# Sequence changes at a nanobody interface with a 4Fe-4S dicluster domain-containing protein

The target is the 4Fe-4S dicluster domain-containing protein from Methanocrinis, and the binder is a nanobody.

Target sequence: MIRVDPRLCIGCLSCSNVCPSQNILRTETAEERRIRWKRCREECDLCVELCPTEALTLVPIDESAPEPEVSFPLAGCRICGRRYAPEPMLRRVEAALPKSQTSEWVWDCPACRRRAEAERTTAETVAARRRRRV

Starting nanobody: QVQLQESGGGLVQAGGSLRLSCAASGTILFFALWGWYRQAPGKERELVASIILNRFPLYADSVKGRFTISRDNAKNTVYLQMNSLKPEDTAVYYCAVKDLLGPDPGPNPDYWGQGTQVTVSS

The predicted pose of the binder on its target:
């Protein structure tokens, strides 16, 4: 079974997405993300290998211990206020970005980032059409 | 808003090598799980390799030691180096990505490429 260090876990769900047995459960509301690791009886360490913060450890199965669970409040988008990701996750991404990239986009949710990109592309297209007209 | 284009597939003799590339365009994904999947005729699509934060690769047991996944952030491109190829590696190979900051944190990738054929002859 999995032991989780809640000080290292950032709530990224990498482990849930890679688990072939679907033993890592998530529940998400508008305000928080919860992750629960069911007792796994498989000889498998994919979730441990993929964890970017090394928060997970394989330990012997203990039927009397509660299944590990962590929860994270979701951080709000700087533009629209919609909560989209745990703050520790966003800080990990920000710290990993090359100095040549702006870190400001980390705090904009994916929907707002996509909309800003689409608006820029549309404006460029309209400007190009105007230049071609006589 | 993310488009994936695979390249580098083809016909190769057993024991040979190929390097697959997956160029991503559109929105830059800051926290994503990149993967290569393959589907042989009559079989289900299976995960071959994945990578997160350019440094945490994961491989299917059938390809460990032969395949290497890597990512180049500057080119927004993911690679699969395939060495010591076997006829059982014959499949359509797909690049896929999951936006881990996206609104749907489920296990299914958010974006798929169209696939590239790899054929390994004996």
């Amino acid at each position: 079974m999995i032991r989780v260090d809640p000080r290292l876990c950032i709530g990224c769900l990498s482990c849930s997405n890679v688990c072939p047995s679907q033993n890592i459960l998530r529940t998400e509301t508008a305000e928080e993300r919860r992750i629960r690791w069911k007792r796994c009886r498989e000889e498998c360490d994919l979730c441990v290998e993929l964890c970017p913060t090394e928060a997970l450890t394989l330990v012997p199965i203990d039927e009397s211990a509660p299944e590990p669970e962590v929860s994270f409040p979701l951080a709000g988008c700087r533009i629209c206020g919609r909560r989209y990701a745990p703050e520790p996750m966003l800080r990990r991404v920000e710290a990993a970005l090359p100095k040549s990239q702006t870190s400001e986009w980390v705090w904009d949710c994916p929907a707002c980032r996509r909309r800003a990109e689409a608006e820029r592309t549309t404006a460029e297209t309209v400007a190009a059409r105007r230049r071609r007209r006589v | 808003q993310v488009q994936l284009q695979e390249s580098g597939g083809g016909l190769v003799q057993a024991g040979g090598s190929l390097r697959l590339s997956c160029a991503a365009s559109g929105t830059i994904l800051f926290f994503a799980l990149w993967g290569w999947y393959r589907q042989a005729p009559g079989k289900e699509r299976e995960l071959v390799a994945s990578i997160i934060l350019n440094r945490f690769p994961l491989y299917a047991d059938s390809v460990k030691g032969r395949f290497t996944i890597s990512r180049d952030n500057a080119k927004n491109t993911v690679y699969l180096q395939m060495n010591s190829l076997k006829p059982e590696d014959t499949a359509v190979y797909y690049c896929a990505v999951k936006d881990l900051l996206g609104p749907d944190p489920g296990p299914n990738p958010d974006y798929w490429g169209q696939g590239t054929q790899v054929t390994v002859s004996s």

Every structure and every binding effect described here is computed; none has been measured. Residues are numbered sequentially along each chain as shown.

## F56K

Introducing F56K into the starting nanobody is predicted to raise binding to the target. Phe56 lies in CDR2 and packs against the target's Pro52. Lys56 gives up that contact and sits only loosely near the target's Glu49. A positive charge probably suits this acidic stretch better than an aromatic ring does, although the contact is slight. Elsewhere, the binder's Leu100 now packs on Ser14 of the target and its Pro103 on Pro110. The mutant becomes the current lead.

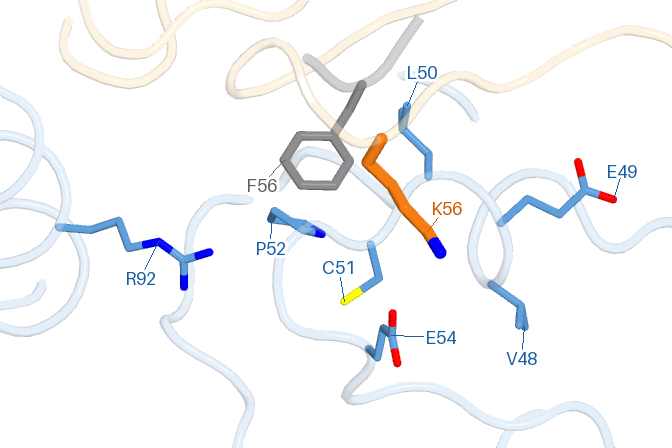
Close-up of F56K, with the old side chain in gray, the new one in orange and target residues, including Glu49, Pro52 and Glu54, in blue. Each close-up shows one of several predicted models, with close polar atoms joined by dashes; the description keeps to bonds found in a majority of the models.

## P103V

If P103V is introduced into the current lead, the predicted verdict for binding is impairment. Pro103, in CDR3, packs on the target's Pro110. Val103 makes only glancing contact with Pro110 and the neighboring Arg114. Both side chains are nonpolar, so the loss of close packing is a likelier reason than any change in polarity. The binder's Leu33 gains a contact with the target's Val18, but this does not rescue the mutant. Pro103 stays.

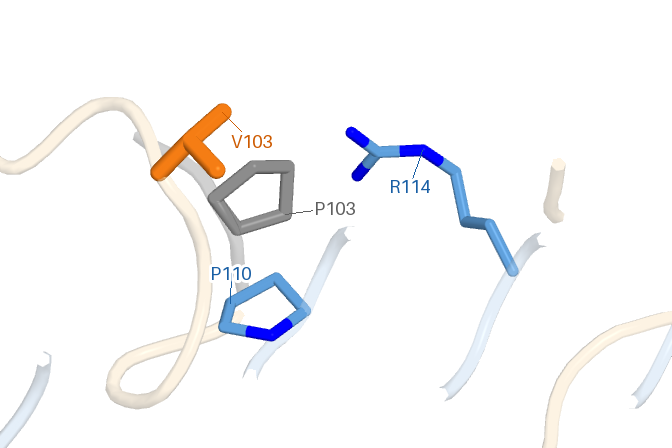
Close-up of P103V beside the target's Pro110 and Arg114.

## L58M

The entry for L58M lists its predicted effect on binding as strongly unfavorable. In the current lead, Leu58 of CDR2 packs among the target's Val18, Leu46, Glu49 and Leu50. With Met58 the model no longer places the binder with any confidence, so there are no new contacts to interpret. Methionine is also hydrophobic, but it is longer and more flexible, and it may fit this site poorly. Leu58 is retained.

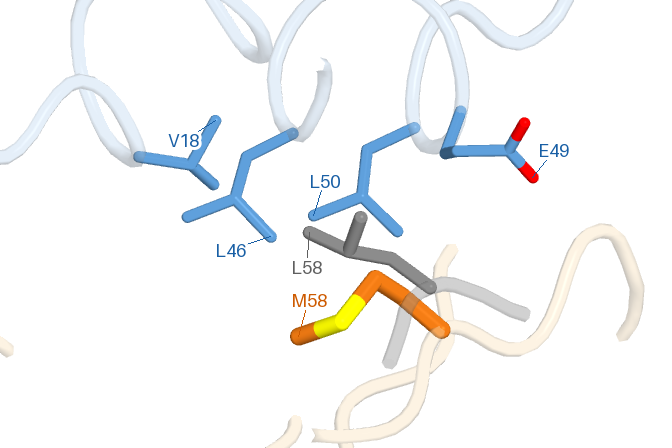
Close-up of L58M with the target's Val18, Leu46, Glu49 and Leu50.

## L33P

Were the binder to take on L33P, the predicted result would be a loss of binding. Leu33, in CDR1, packs on the target's Asn17 and Leu50, whereas Pro33 holds no lasting contact and the whole pose shifts. Neighboring CDR1 residues find new partners: Thr27 on the target's Trp105, Leu29 on Val93 and Phe30 on Ala96. In exchange, Phe30 leaves Leu97, Phe31 leaves Ile10 and the binder's Ile52 leaves Pro52. The smaller, more rigid proline probably cannot replace leucine's packing. The current lead is unchanged.

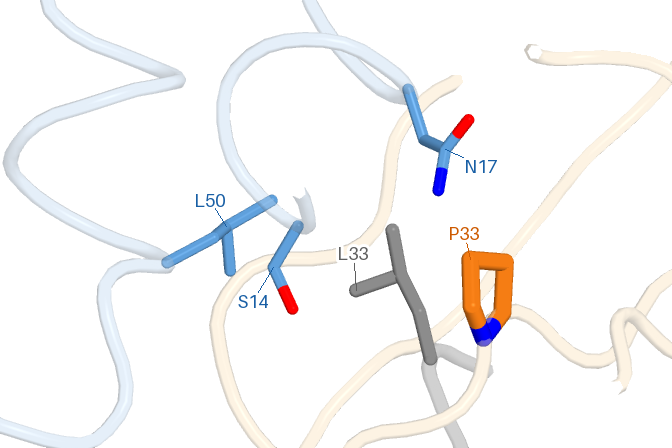
Close-up of L33P near the target's Ser14, Asn17 and Leu50.

## L100T

Summary line: L100T and predicted binding to the target. Direction: sharply downward. Leu100, in CDR3, packs on the target's Ser14. Once it becomes threonine, the model loses confidence in where the binder sits. Threonine is smaller and more polar, so it probably offers too little hydrophobic surface here. The replacement is not carried forward.

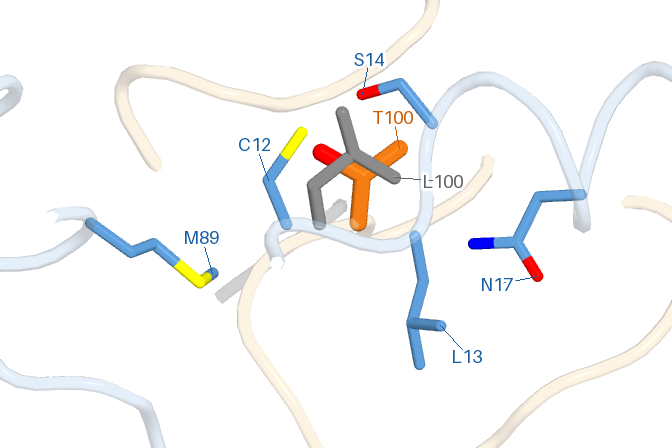
Close-up of L100T, with target residues including Leu13, Ser14, Asn17 and Met89.

## F30M with S50I

Introducing F30M and S50I together is predicted to raise binding to the target. In CDR1, Phe30 packs on the target's Val93, Leu97 and Trp105; Met30 keeps Leu97 and Trp105, leaves Val93, and adds Val106 and Arg113. In CDR2, Ser50 only grazes the target's Leu50, while Ile50 packs firmly against it. Exchanging a small polar side chain for a hydrophobic one plausibly helps beside a leucine, but the two replacements are not separated. The binder's Ile28, Leu33 and Leu53 also gain contacts, with Trp105, Ser14 and Ala96 respectively. Both replacements enter the current lead.

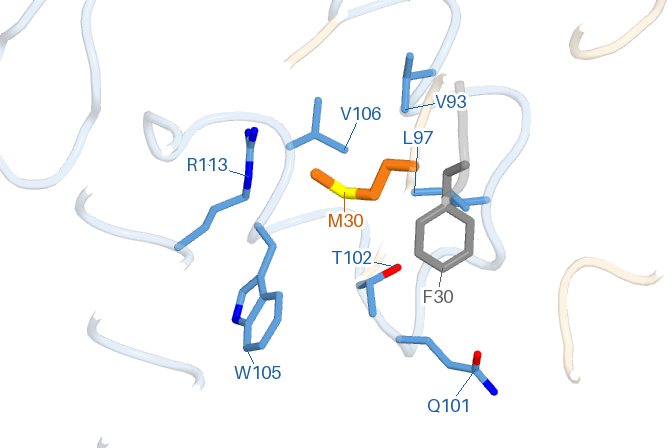
Close-up of F30M near the target's Val93, Leu97, Trp105, Val106 and Arg113.

## L100R

If L100R is introduced, the predicted verdict for binding is severe impairment. Leu100 again starts from its packing on the target's Ser14. With Arg100, as with Thr100, no trustworthy placement of the binder emerges. A long, charged side chain is probably unsuited to a position that leucine fills with a compact hydrophobic group. Leu100 remains in the current lead.

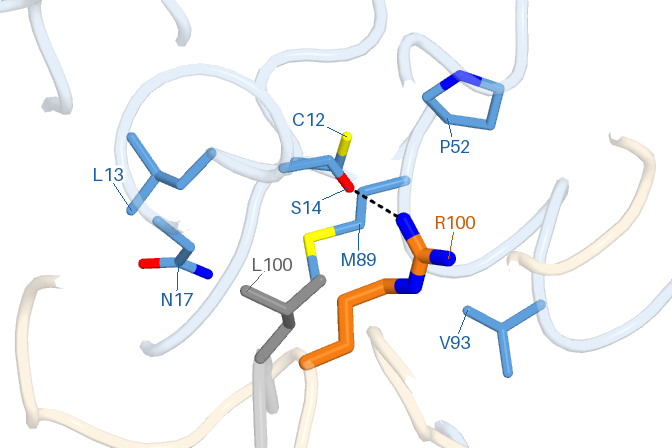
Close-up of L100R, with target residues including Ser14, Asn17, Pro52 and Met89.

## L58V with Y59F

The entry for L58V with Y59F lists its predicted effect on binding as favorable. Leu58 and Val58 pack on the same target residues, Leu46, Glu49 and Leu50. Position 59, also in CDR2, has no lasting target contact as either tyrosine or phenylalanine. Valine's compact hydrophobic side chain evidently preserves the packing in the model, but the direct contacts do not explain the gain, nor which replacement is responsible. Nearby, the binder's Phe31 gains Pro52, and its Leu33 exchanges the target's Leu50 for Val18. The mutant is the new current lead.

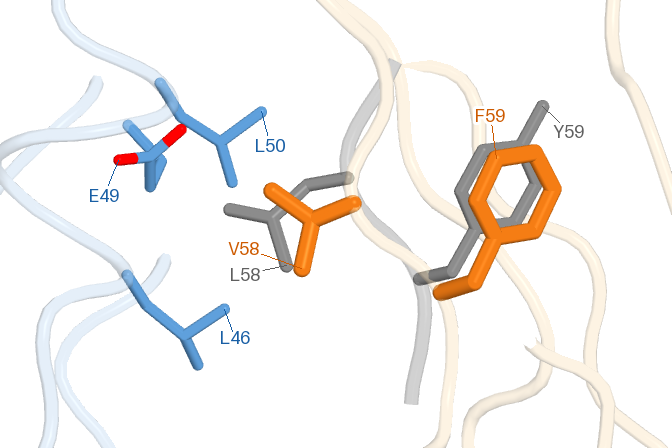
Close-up of L58V and Y59F with the target's Leu46, Glu49 and Leu50.

## M30Y

Were the binder to take on M30Y, the predicted result would be no appreciable change in binding. Met30 packs on the target's Leu97, Trp105, Val106 and Arg113. Tyr30 keeps Leu97 and Trp105, regains Val93 and gives up the other two. The binder's Leu100 adds Asn17, while its Ile28 loses Trp105. Both side chains are large enough to cover this mostly hydrophobic patch, which may be why the exchange is neutral. Met30 is kept.

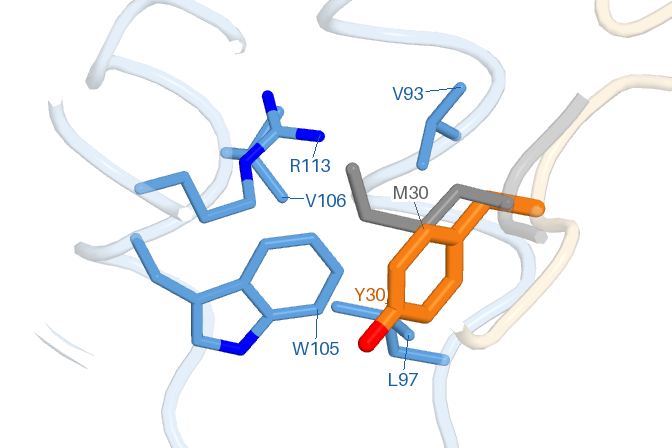
Close-up of M30Y near the target's Val93, Leu97, Trp105, Val106 and Arg113.

## L53E

Summary line: L53E and predicted binding to the target. Direction: upward. Leu53, in CDR2, only brushes the target's Pro52, Arg92 and Ala96. Glu53 instead forms a salt bridge with Arg92. Opposite charges probably make better use of this position than a loosely placed hydrophobic group, and the replacement is tested alone. The binder's Ile52 also packs on the target's Pro52 once more. L53E joins the current lead.

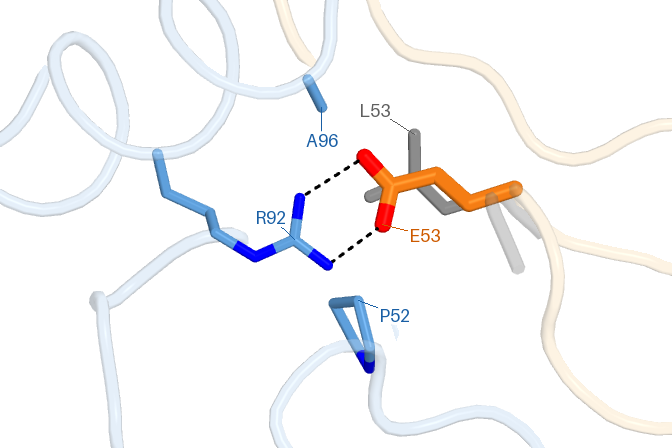
Close-up of L53E with the target's Pro52, Arg92 and Ala96.

## R55Q

Introducing R55Q is predicted to leave binding to the target about where it was. Arg55, in CDR2, is richly engaged: its side chain hydrogen-bonds to the backbone of the target's Glu49 and Cys51, packs on Cys51, Pro52 and Glu54, and forms a salt bridge with Glu54. Gln55 keeps only the packing on Pro52 and a hydrogen bond to that residue's backbone. The salt bridge between the binder's Glu53 and Arg92 also disappears. These losses would suggest a weaker mutant, so the contacts do not explain the neutral prediction. Arg55 stays.

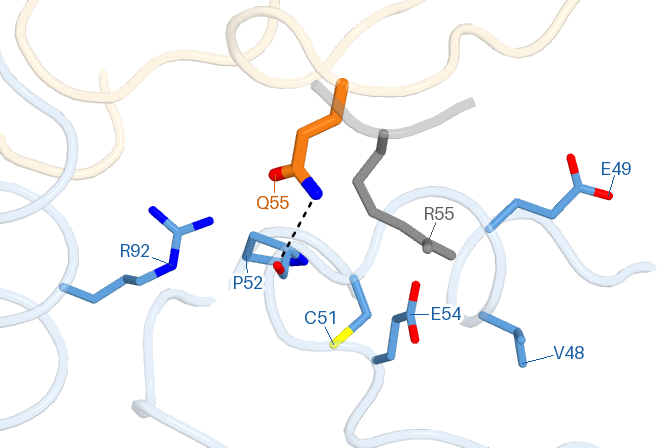
Close-up of R55Q, with target residues including Glu49, Cys51, Pro52 and Glu54.

## L101W

If L101W is introduced, the predicted verdict for binding is severe impairment. Leu101, in CDR3, packs on the target's Met89 and Val93, and its backbone hydrogen-bonds to Arg113. Trp101 touches Tyr84, Met89, Leu90, Pro110 and Arg113, but loses Val93 and the backbone hydrogen bond. The pose shifts, costing Arg55 its hold on Glu49 and Cys51 and Pro103 its packing on Pro110. Tryptophan is probably too bulky here, and its broader contact does not compensate. Leu101 is retained.

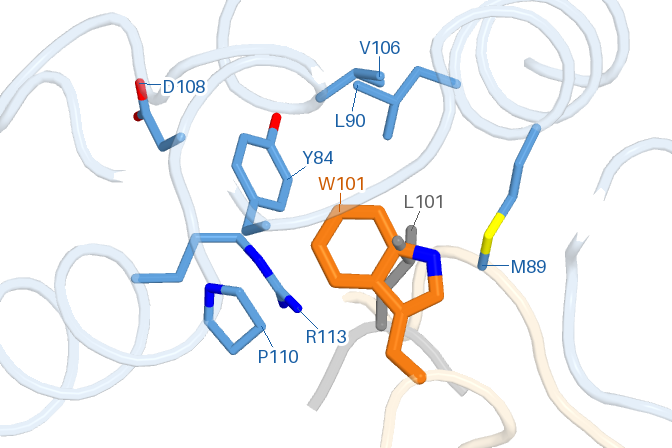
Close-up of L101W, with target residues including Tyr84, Met89, Leu90, Pro110 and Arg113.

## I51Y with L101Y

The entry for I51Y with L101Y lists its predicted effect on binding as strongly unfavorable. Ile51, in CDR2, barely reaches the target's Leu50, and Tyr51 has no steady contact. Tyr101 keeps Met89 and Val93 and adds Tyr84 and Leu90, but the backbone hydrogen bond to Arg113 is gone. The salt bridges from the binder's Glu53 to Arg92 and from Arg55 to Glu54 are lost too. A large aromatic residue at 101 is a plausible cause, given the tryptophan result, but Tyr51 may share in it. Neither replacement is kept.

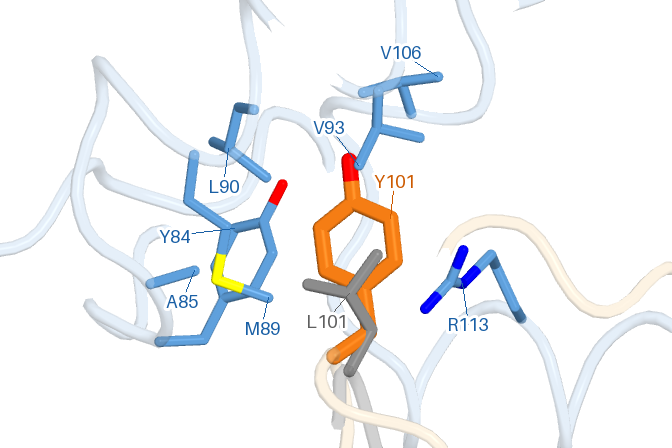
Close-up of L101Y, with target residues including Tyr84, Met89, Leu90, Val93 and Arg113.

## K98G with P105K

Were the binder to take on K98G and P105K, the predicted result would be essentially no change in binding. Both positions lie in CDR3. Lys98 packs on the target's Asn17, a contact that Gly98 lacks. Pro105 packs on Leu13 and Arg26, while Lys105 is only loosely near Arg26, where like charges probably discourage closer approach. Arg55 also trades its backbone hydrogen bonds at Glu49 and Cys51 for one at Pro52. Why these losses cost nothing overall is unclear from the contacts. The current lead stands.

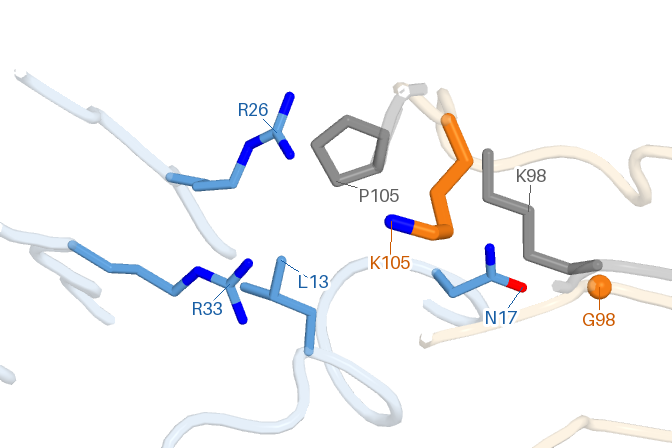
Close-up of P105K and K98G near the target's Leu13, Asn17 and Arg26.

## K98T with G106V

Summary line: K98T with G106V and predicted binding to the target. Direction: none of note. Thr98 packs on the target's Asn17 just as Lys98 does. At position 106, also in CDR3, glycine and valine alike make only marginal contact with Asn17. The nearly unchanged contacts are consistent with the neutral prediction. Neither replacement is adopted.

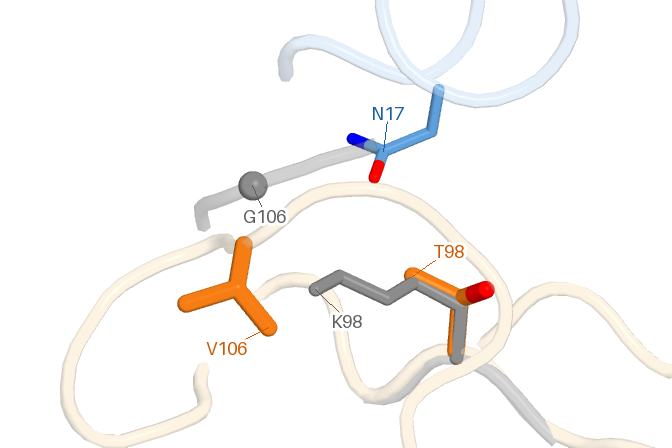
Close-up of K98T and G106V around the target's Asn17.

## L100F

Introducing L100F is predicted to lower binding to the target sharply. Phe100 keeps Leu100's contact with the target's Ser14 and adds Asn17. Other contacts fall away, however: Met30 leaves Val106 and Arg113, and Pro105 leaves Leu13. The larger aromatic ring may disturb the surrounding fit, since hydrophobicity alone is evidently not enough. Leu100 remains.

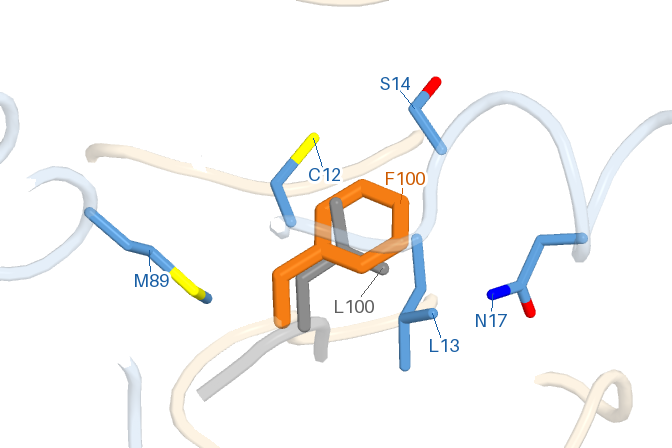
Close-up of L100F, with target residues including Leu13, Ser14, Asn17 and Met89.

## The resulting design

The best design overall is the lead established with L53E. It combines F30M, S50I, L53E, F56K, L58V and Y59F, and is predicted to bind far better than the starting nanobody.

Final nanobody: QVQLQESGGGLVQAGGSLRLSCAASGTILMFALWGWYRQAPGKERELVAIIIENRKPVFADSVKGRFTISRDNAKNTVYLQMNSLKPEDTAVYYCAVKDLLGPDPGPNPDYWGQGTQVTVSS

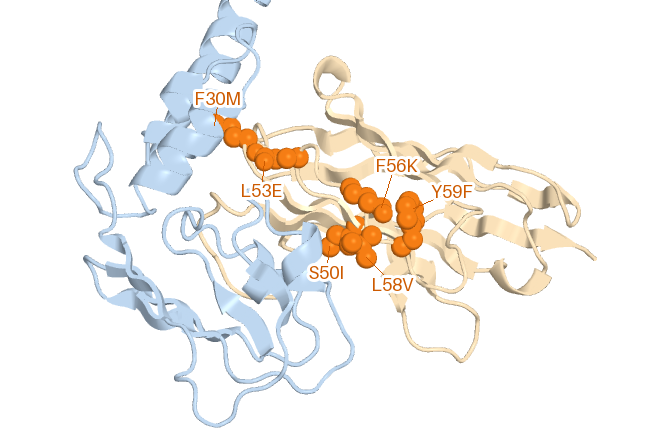
The whole final complex, with the target in pale blue, the binder in pale orange and the side chains that differ from the start as orange spheres.

## What this target wants from a binder

The predictions favor a hydrophobic core framed by well-placed charge. In CDR3, leucine is the only side chain to succeed at positions 100 and 101. Threonine, arginine and phenylalanine all fail at 100; tryptophan fails at 101, as does tyrosine when paired with I51Y. Proline is preferred to valine at 103, against the target's Pro110.

In CDR1, position 33 favors leucine over proline. Position 30 needs a sizeable hydrophobic or aromatic side chain over Leu97 and Trp105, and methionine and tyrosine serve about equally.

In CDR2, position 58 favors compact, branched leucine or valine facing Leu46 and Leu50, and methionine is best avoided. Isoleucine at 50 looks helpful, though it is tested only alongside F30M. Charge pays where it has a partner: glutamate at 53 meets Arg92, and lysine at 56 suits the surroundings of Glu49 better than phenylalanine. Arginine at 55 makes many contacts, yet glutamine is predicted to do about as well.

Positions 98, 105 and 106 appear tolerant, although their replacements are tested only in pairs. The changes to avoid are those that add bulk, polarity or charge at the CDR3 leucines.